Scientist: The target is the Type IV secretion protein Rhs from Neisseria, possibly just one domain of it.

Target sequence: MPESRRLTDGETRLARSVFGNHLDYAAVRICRAPKWLTAAVSPNGSIYYPAPHYLDDFSQAGTSYQIWLIHELTHVWQWQHGFQTWLGGLLLWTRGGYLGRRAYHCPALGRIVSFAELNMEQQAEILASHFAVSAGYRPASAEELGQYRRILDAFFHQSCGNRPLPRYFARICPAKSTEN

Starting minibinder: MSEAERILRRFEELLEEFEETYEEYKGSDNFEQIKFIQLMRGLGYLARLYRALTGKDMSIETALRAYREFRGGRDPVEILRELLRKILEEVRSR

Here is the predicted structure of the unmutated complex.
């Protein structure tokens, strides 16, 4: 039997610490995925977790689950503001972006020029990583904190008509070799 | 077993799982969204298959055409099987 639910109050508090008023929380659905889906997907504003990872309240779970929720909610944010996340994911797939998780690999923070130039998965990774630091789950140097502030400035100060949504053909980081 | 053979076998297994999902989710509130996810997963596997067989990336136009067929009411499994047939025909004619 398929199952879905809304965000809990705890989950909403976690999400609000990242997304503020830039996410319609009441519209978010957390869904149990069919058994053949072994990874989470957020194709169009709902988040599908594989059954073993479909929790009643991620805010009461371990830090990895909370970080994962922020990652998936980034895709909900992208969808809610007009980025077709399903299409973006498919395009990354056709370009080999999910081979070896290449699409998720971010440049070093100091090499990132802007949040908007990151691909959809990199955006989710950066916001989830920033959440982990802000929540106290991972230490960060003053330099790292400054880089997050610089990269995420446009995101935190976004407004209608000026949101740093990803591009459908944003770059995938080169596959890491043995340093060539 | 070659990489292409492994991808094809997994794809055929997924199509069987999709049929079981159809019976499980038919009539549910999220049935259309599940069918959409089926199309996405299937297209991903076919893009991998196409690359394994040809060395080329599947075109964005192919993916968009599949999506338009889905929006027009075609069953995702039918769309995926037809696309597989076309890929195999293209490869055989080389």
């Amino acid at each position: 039997m398929p199952e879905s639910r809304r965000l809990t109050d705890g989950e909403t508090r976690l999400a609000r610490s990242v997304f503020g008023n830039h996410l319609d929380y009441a519209a978010v659905r957390i869904c149990r995925a069919p058994k053949w889906l072994t990874a989470a997907v957020s194709p169009n504003g709902s988040i599908y977790y594989p059954a073993p990872h479909y929790l009643d309240d991620f805010s009461q779970a371990g830090t990895s689950y909370q970080i994962w929720l922020i990652h998936e909610l980034t895709h909900v944010w992208q969808w809610q503001h007009g980025f077709q996340t399903w299409l973006g994911g498919l395009l990354l797939w056709t370009r080999g972006g999910y081979l070896g998780r290449r699409a998720y690999h971010c440049p070093a923070l100091g090499r990132i020029v802007s949040f908007a130039e990151l691909n959809m998965e990199q955006q989710a990774e950066i916001l989830a990583s920033h959440f982990a630091v802000s929540a106290g789950y991972r230490p960060a140097s003053a330099e790292e904190l400054g880089q997050y502030r610089r990269i995420l400035d446009a995101f935190f100060h976004q407004s209608c008509g000026n949101r740093p949504l990803p591009r459908y053909f944003a770059r995938i980081c080169p596959a890491k070799s043995t340093e060539n | 077993m070659s990489e292409a053979e492994r991808i094809l076998r997994r794809f055929e297994e997924l199509l069987e799982e999709f049929e079981e999902t159809y019976e499980e989710y038919k009539g549910s509130d999220n049935f259309e969204q599940i069918k959409f996810i089926q199309l996405m997963r299937g297209l991903g596997y076919l893009a991998r298959l196409y690359r394994a067989l040809t060395g080329k990336d599947m075109s964005i136009e192919t993916a968009l055409r599949a999506y338009r067929e889905f929006r027009g009411g075609r069953d995702p499994v039918e769309i995926l099987r037809e696309l597989l047939r076309k890929i195999l025909e293209e490869v055989r004619s080389r």

Colleague: Every structure and effect we discuss comes from computer prediction rather than measurement.

Scientist: The first mutant changes the binder's F to H at position 18, Y to W at 25 and F to Y at 36. What do the original residues touch?

Colleague: F18 lies against the target's W36, Y25 against its P2 and P34, and F36 against its N44 and W86. Computed binding goes down. No reliable pose emerges, and the loss can't be assigned to one substitution.

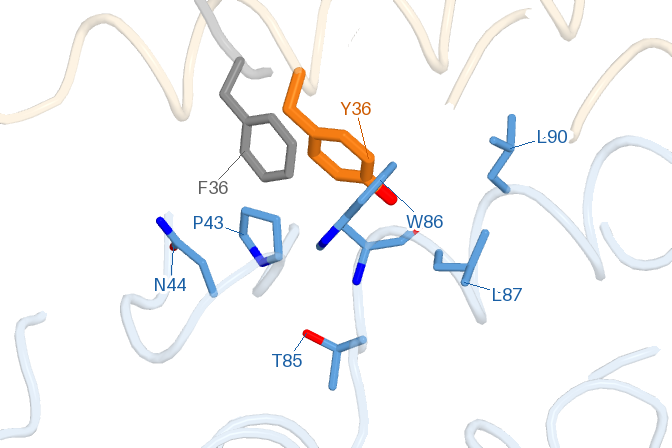
F to Y at binder position 36 near target P43, N44 and W86, with the old side chain gray, the new one orange and target residues blue. Here and below, any dashes link polar atoms that lie close in one sampled model; only those that persist from model to model count as bonds in the text.

Scientist: What about Q to V at position 38, in helix 2?

Colleague: Q38 rests on the target's W36. Computed binding rises sharply, making this mutant the incumbent. Valine keeps that contact, and binder Y25 gains a hydrogen bond to the backbone of target R32. A compact nonpolar group probably suits the tryptophan ring better than a flexible amide.

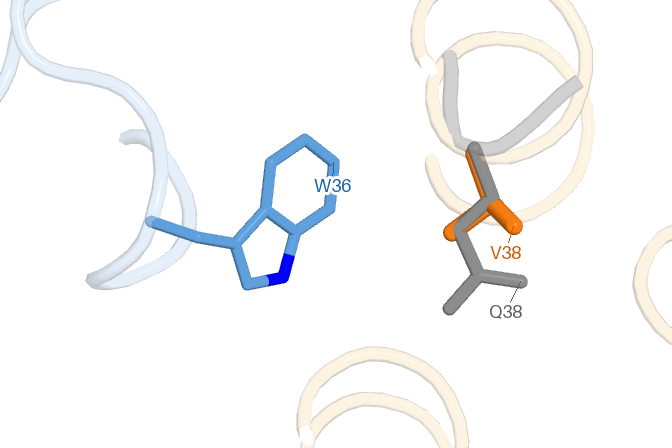
Q to V at binder position 38, beside target W36.

Scientist: And L to V at position 43?

Colleague: L43 only grazes the target's L90. The mutant brings a steep fall in computed binding. Valine does pack against L90, but binder Y25 loses its bond to R32 and other contacts rearrange. Perhaps a beta-branched residue fits this part of the helix poorly; the local contact doesn't explain it.

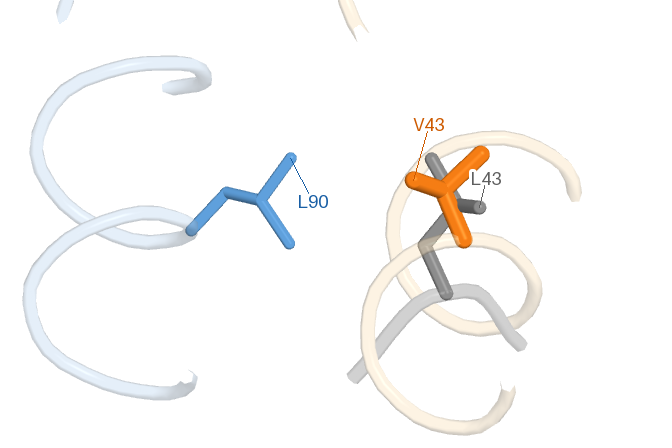
L to V at binder position 43, beside target L90.

Scientist: Next come N to E at position 30, Q to D at 33 and I to V at 60.

Colleague: N30 brushes the target's C31 and Y48, Q33 hydrogen-bonds to Y48, and I60, in helix 3, touches L91. Computed binding goes up, and all three substitutions join the incumbent. On the target, E30 forms a salt bridge with R29, hydrogen-bonds to S4 and leans on Y48; D33 bonds to N44 and Y48; and V60 meets T94. The carboxylates plausibly complement this polar patch, though the credit belongs to the group.

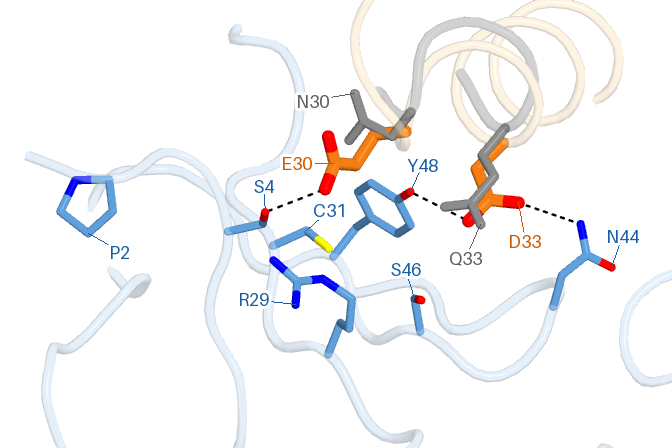
Q to D at binder position 33 and N to E at 30, with target S4, R29, N44 and Y48.

Scientist: What does R to P at position 41 do?

Colleague: R41 lies along the target's W36. With proline, computed binding drops heavily. The contact survives, so the likely trouble is in the backbone: proline lacks the amide hydrogen that a helix needs.

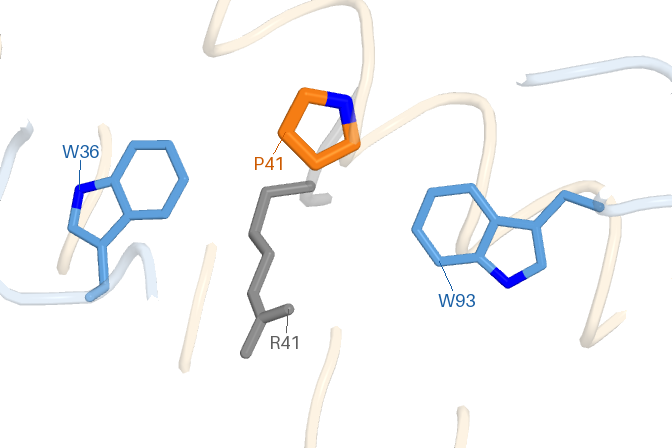
R to P at binder position 41, with target W36 and W93.

Scientist: And E to I at position 24, in helix 1?

Colleague: E24 makes a salt bridge with the target's R32. Computed binding holds about level, so the incumbent stays. Isoleucine settles against target M1 and P2, while binder E30 loses its bridge to R29. The new packing may offset the lost charge pairs.

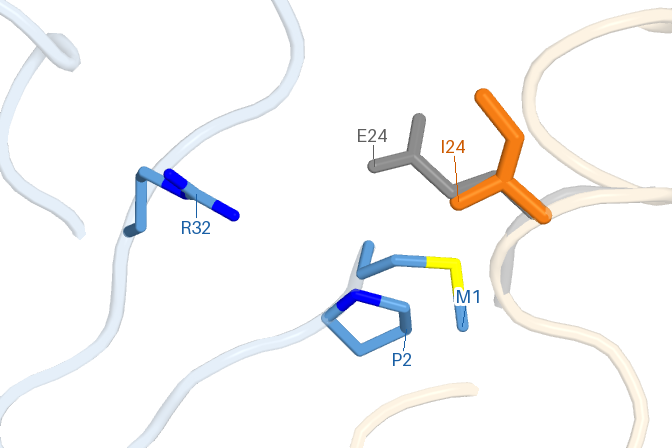
E to I at binder position 24, with target M1, P2 and R32.

Scientist: Take E to W at position 17, Y to W at 25 and V to E at 60.

Colleague: E17 touches the target's W36, Y25 contacts P34 and bonds to the R32 backbone, and V60 touches T94. There is little change in computed binding, and the incumbent stands. W17 covers target P34 and W36, W25 covers P2 and P34, and E60 bonds to T94 and pairs with R95. But binder F18 and T21 lose their hold on W36, so gains and losses may cancel.

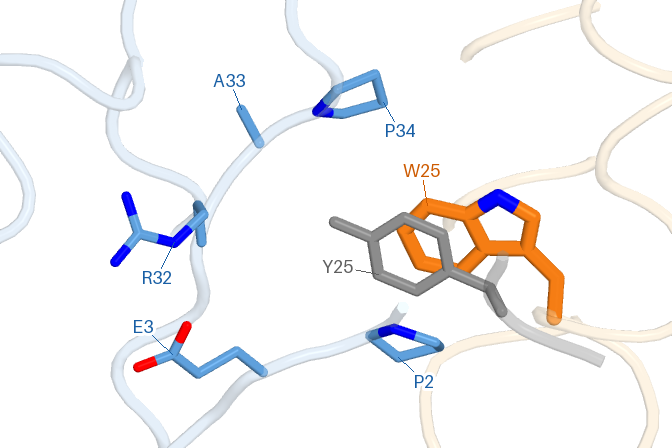
Y to W at binder position 25, near target P2, R32 and P34.

Scientist: How about T to F at position 21, R to M at 41 and A to L at 47?

Colleague: T21 touches the target's P34 and hydrogen-bonds to W36, R41 also meets W36, and A47 sits against W93. Computed binding goes far down, with no dependable pose. Phenylalanine can't make threonine's hydrogen bond, and the extra bulk at 21 or 47 might crowd the interface, but these causes can't be separated.

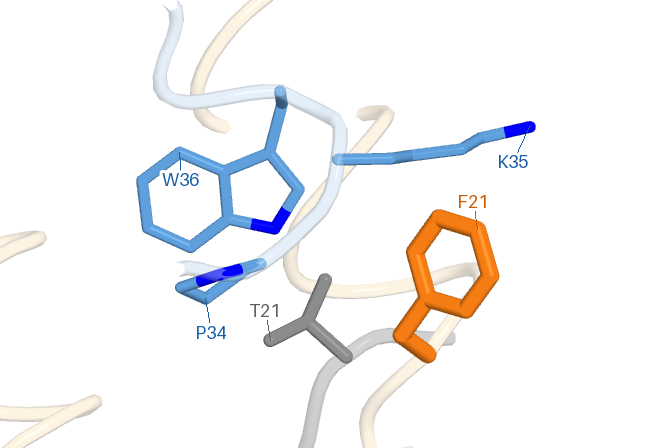
T to F at binder position 21, with target P34, K35 and W36.

Scientist: Now L to T at position 14, R to W at 41 and A to L at 63.

Colleague: L14 and R41 both contact the target's W36, while A63 scarcely reaches L90. Computed binding is essentially unchanged, and none is kept. T14 has no stable target contact, W41 spreads across target W36, L37, V41 and W93, and L63 reaches L87 and L90. Added packing may make up for what is lost, including binder I37's contact with W36.

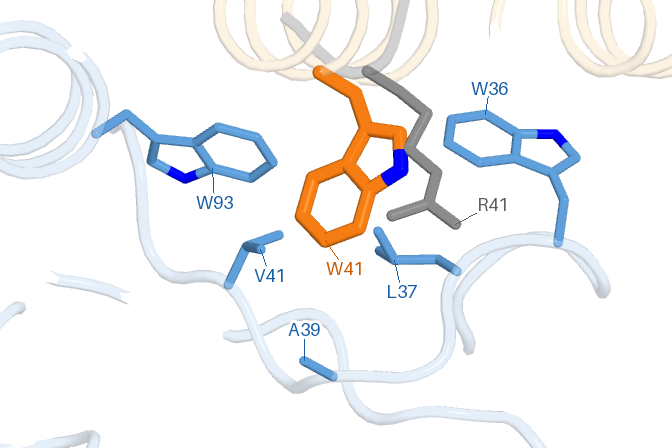
R to W at binder position 41, among target W36, L37, V41 and W93.

Scientist: What about A to I at position 63, alone?

Colleague: Again the alanine only skims the target's L90. Computed binding hardly moves, and alanine stays. Isoleucine reaches target L90, W93 and T94, so there seems to be room here, but more contact doesn't guarantee a predicted gain.

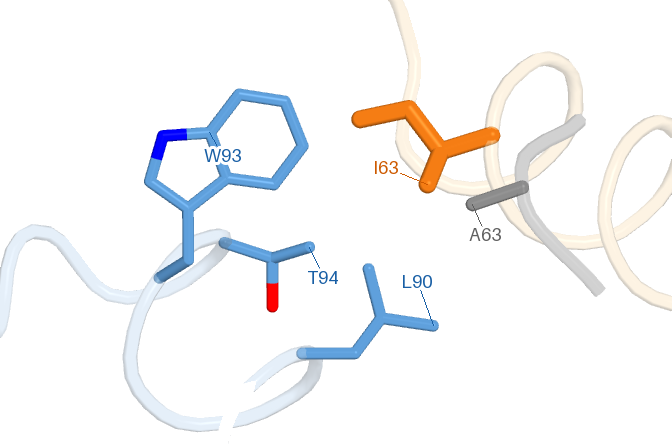
A to I at binder position 63, with target L90, W93 and T94.

Scientist: And E to P at position 17?

Colleague: E17 rests against the target's W36. Down goes computed binding. Proline still touches that ring, and tryptophan at 17 is tolerated in combination, so I suspect a distorted helix 1 more than a need for glutamate.

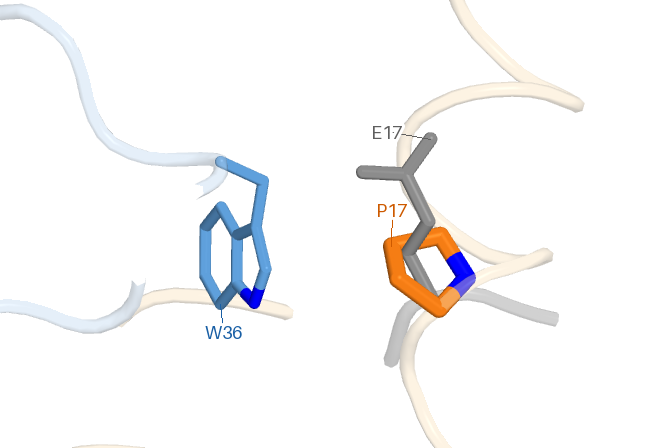
E to P at binder position 17, beside target W36.

Scientist: Consider F to I at position 18, D to Y at 33 and I to M at 37.

Colleague: F18 touches the target's W36, D33 bonds to N44 and Y48, and I37 nestles among W36, V41, P43 and Y48. Computed binding suffers a large drop. I18 keeps its contact, but Y33 packs against target N44 and W86 without the hydrogen bonds, and M37 trades P43 and Y48 for L37. Letting go of Y48 could be costly, though no substitution is isolated.

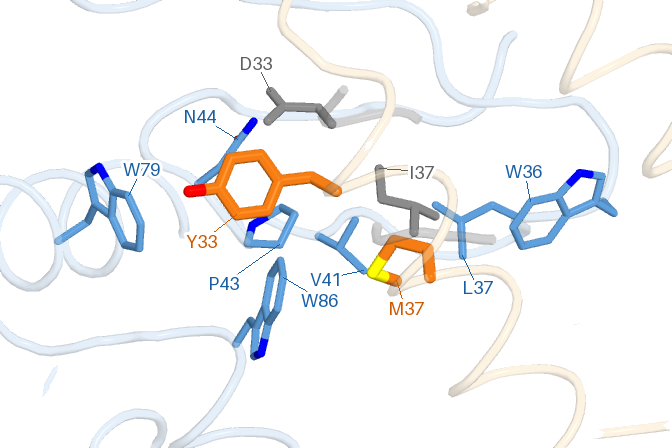
I to M at binder position 37 and D to Y at 33, with target W36, L37, V41, P43, N44 and W86.

Scientist: What happens with E to K at position 30?

Colleague: E30 engages the target's S4, R29 and Y48. Reversing its charge lowers computed binding. Lysine makes only glancing contact with target S4, C31 and Y48, and the pose shifts. Losing the salt bridge and putting a positive charge near R29 is the likely cause.

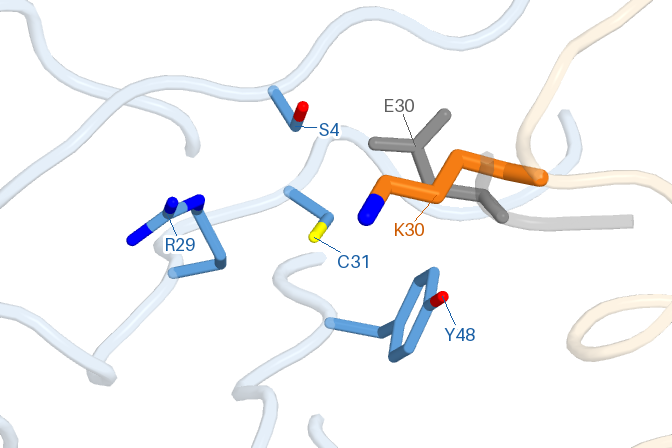
E to K at binder position 30, with target S4, R29, C31 and Y48.

Scientist: And I to E at position 37?

Colleague: I37 sits among the target's W36, V41, P43 and Y48. Computed binding plunges, and the mutant has no trustworthy pose. Burying a carboxylate in that largely nonpolar pocket would strip away its water with little in return.

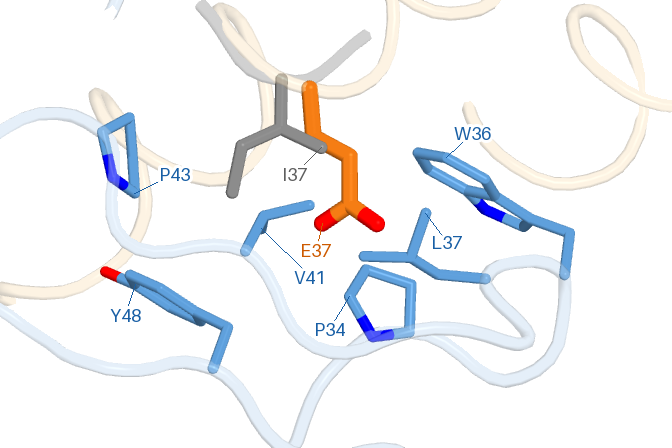
I to E at binder position 37, overlaid on the earlier design's pose, with target W36, V41, P43 and Y48.

Scientist: What about D to G at position 33?

Colleague: D33 hydrogen-bonds to the target's N44 and Y48. The result is much lower computed binding. Glycine hardly reaches either, and binder E30 loses its bridge to R29. As with tyrosine here, the hydrogen bonds vanish, which suggests they matter; glycine may also loosen the helix.

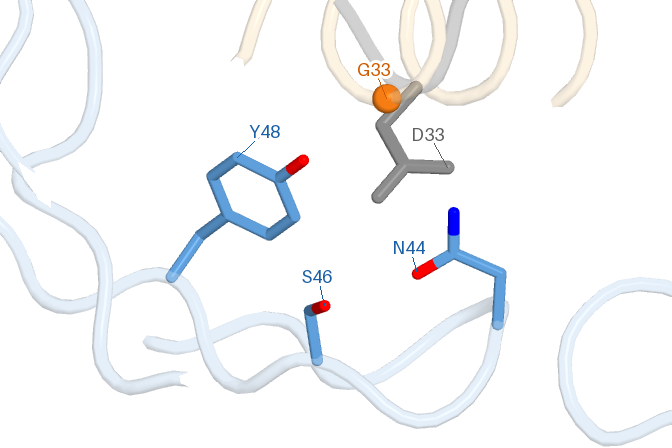
D to G at binder position 33, with target N44, S46 and Y48.

Scientist: And F to A at position 36?

Colleague: The binder's F36 lies against target P43 and W86. Computed binding goes up, and this mutant becomes the incumbent. A36 still touches W86 and hydrogen-bonds to it through the backbone, while binder L39 and M40 now pack against it too. Removing the ring probably lets helix 2 settle closer.

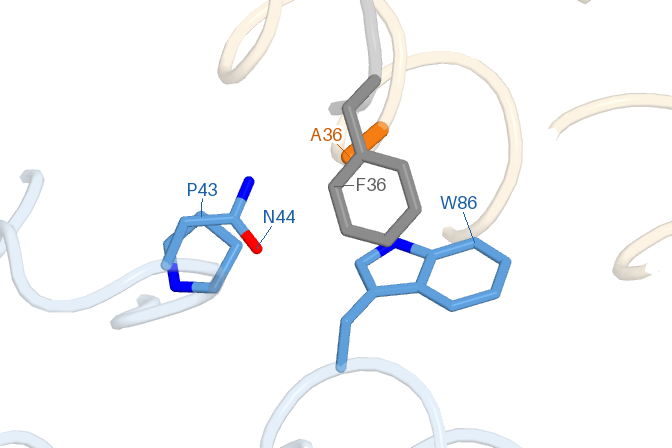
F to A at binder position 36, with target P43, N44 and W86.

Scientist: Which design is best overall?

Colleague: That one, with computed binding far above the start. It carries E30, D33, A36, V38 and V60.

Final sequence: MSEAERILRRFEELLEEFEETYEEYKGSDEFEDIKAIVLMRGLGYLARLYRALTGKDMSVETALRAYREFRGGRDPVEILRELLRKILEEVRSR

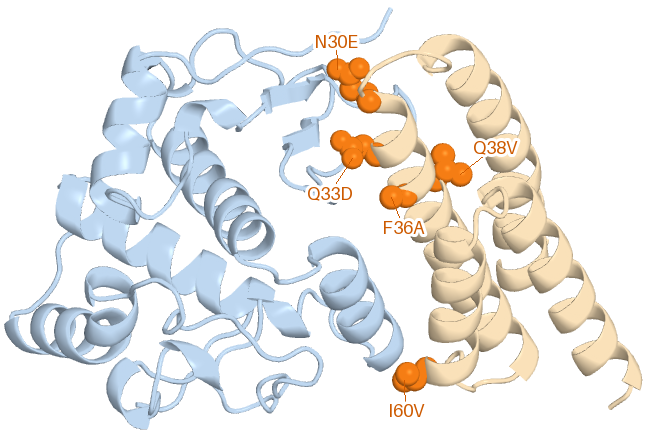
The final complex, target pale blue and binder pale orange, with side chains that differ from the start as orange spheres.

Scientist: So what does this target want from a binder?

Colleague: The predictions favor nonpolar packing around the target's W36, with binder I37 in the neighboring pocket and a compact valine at 38. Helix 1 adds L14, F18, T21 and Y25 along target W36 and P34. They favor acidic side chains at 30 and 33, facing target R29, S4, N44 and Y48. A small residue at 36 appears to let L39 and M40 gather around target W86, while leucine is preferred to valine at 43, beside L90.

They count against proline at helical positions 17 and 41, glutamate at 37, lysine at 30 and glycine at 33. Extra nonpolar contact at 24 or 63 is tolerated, but brings no predicted benefit.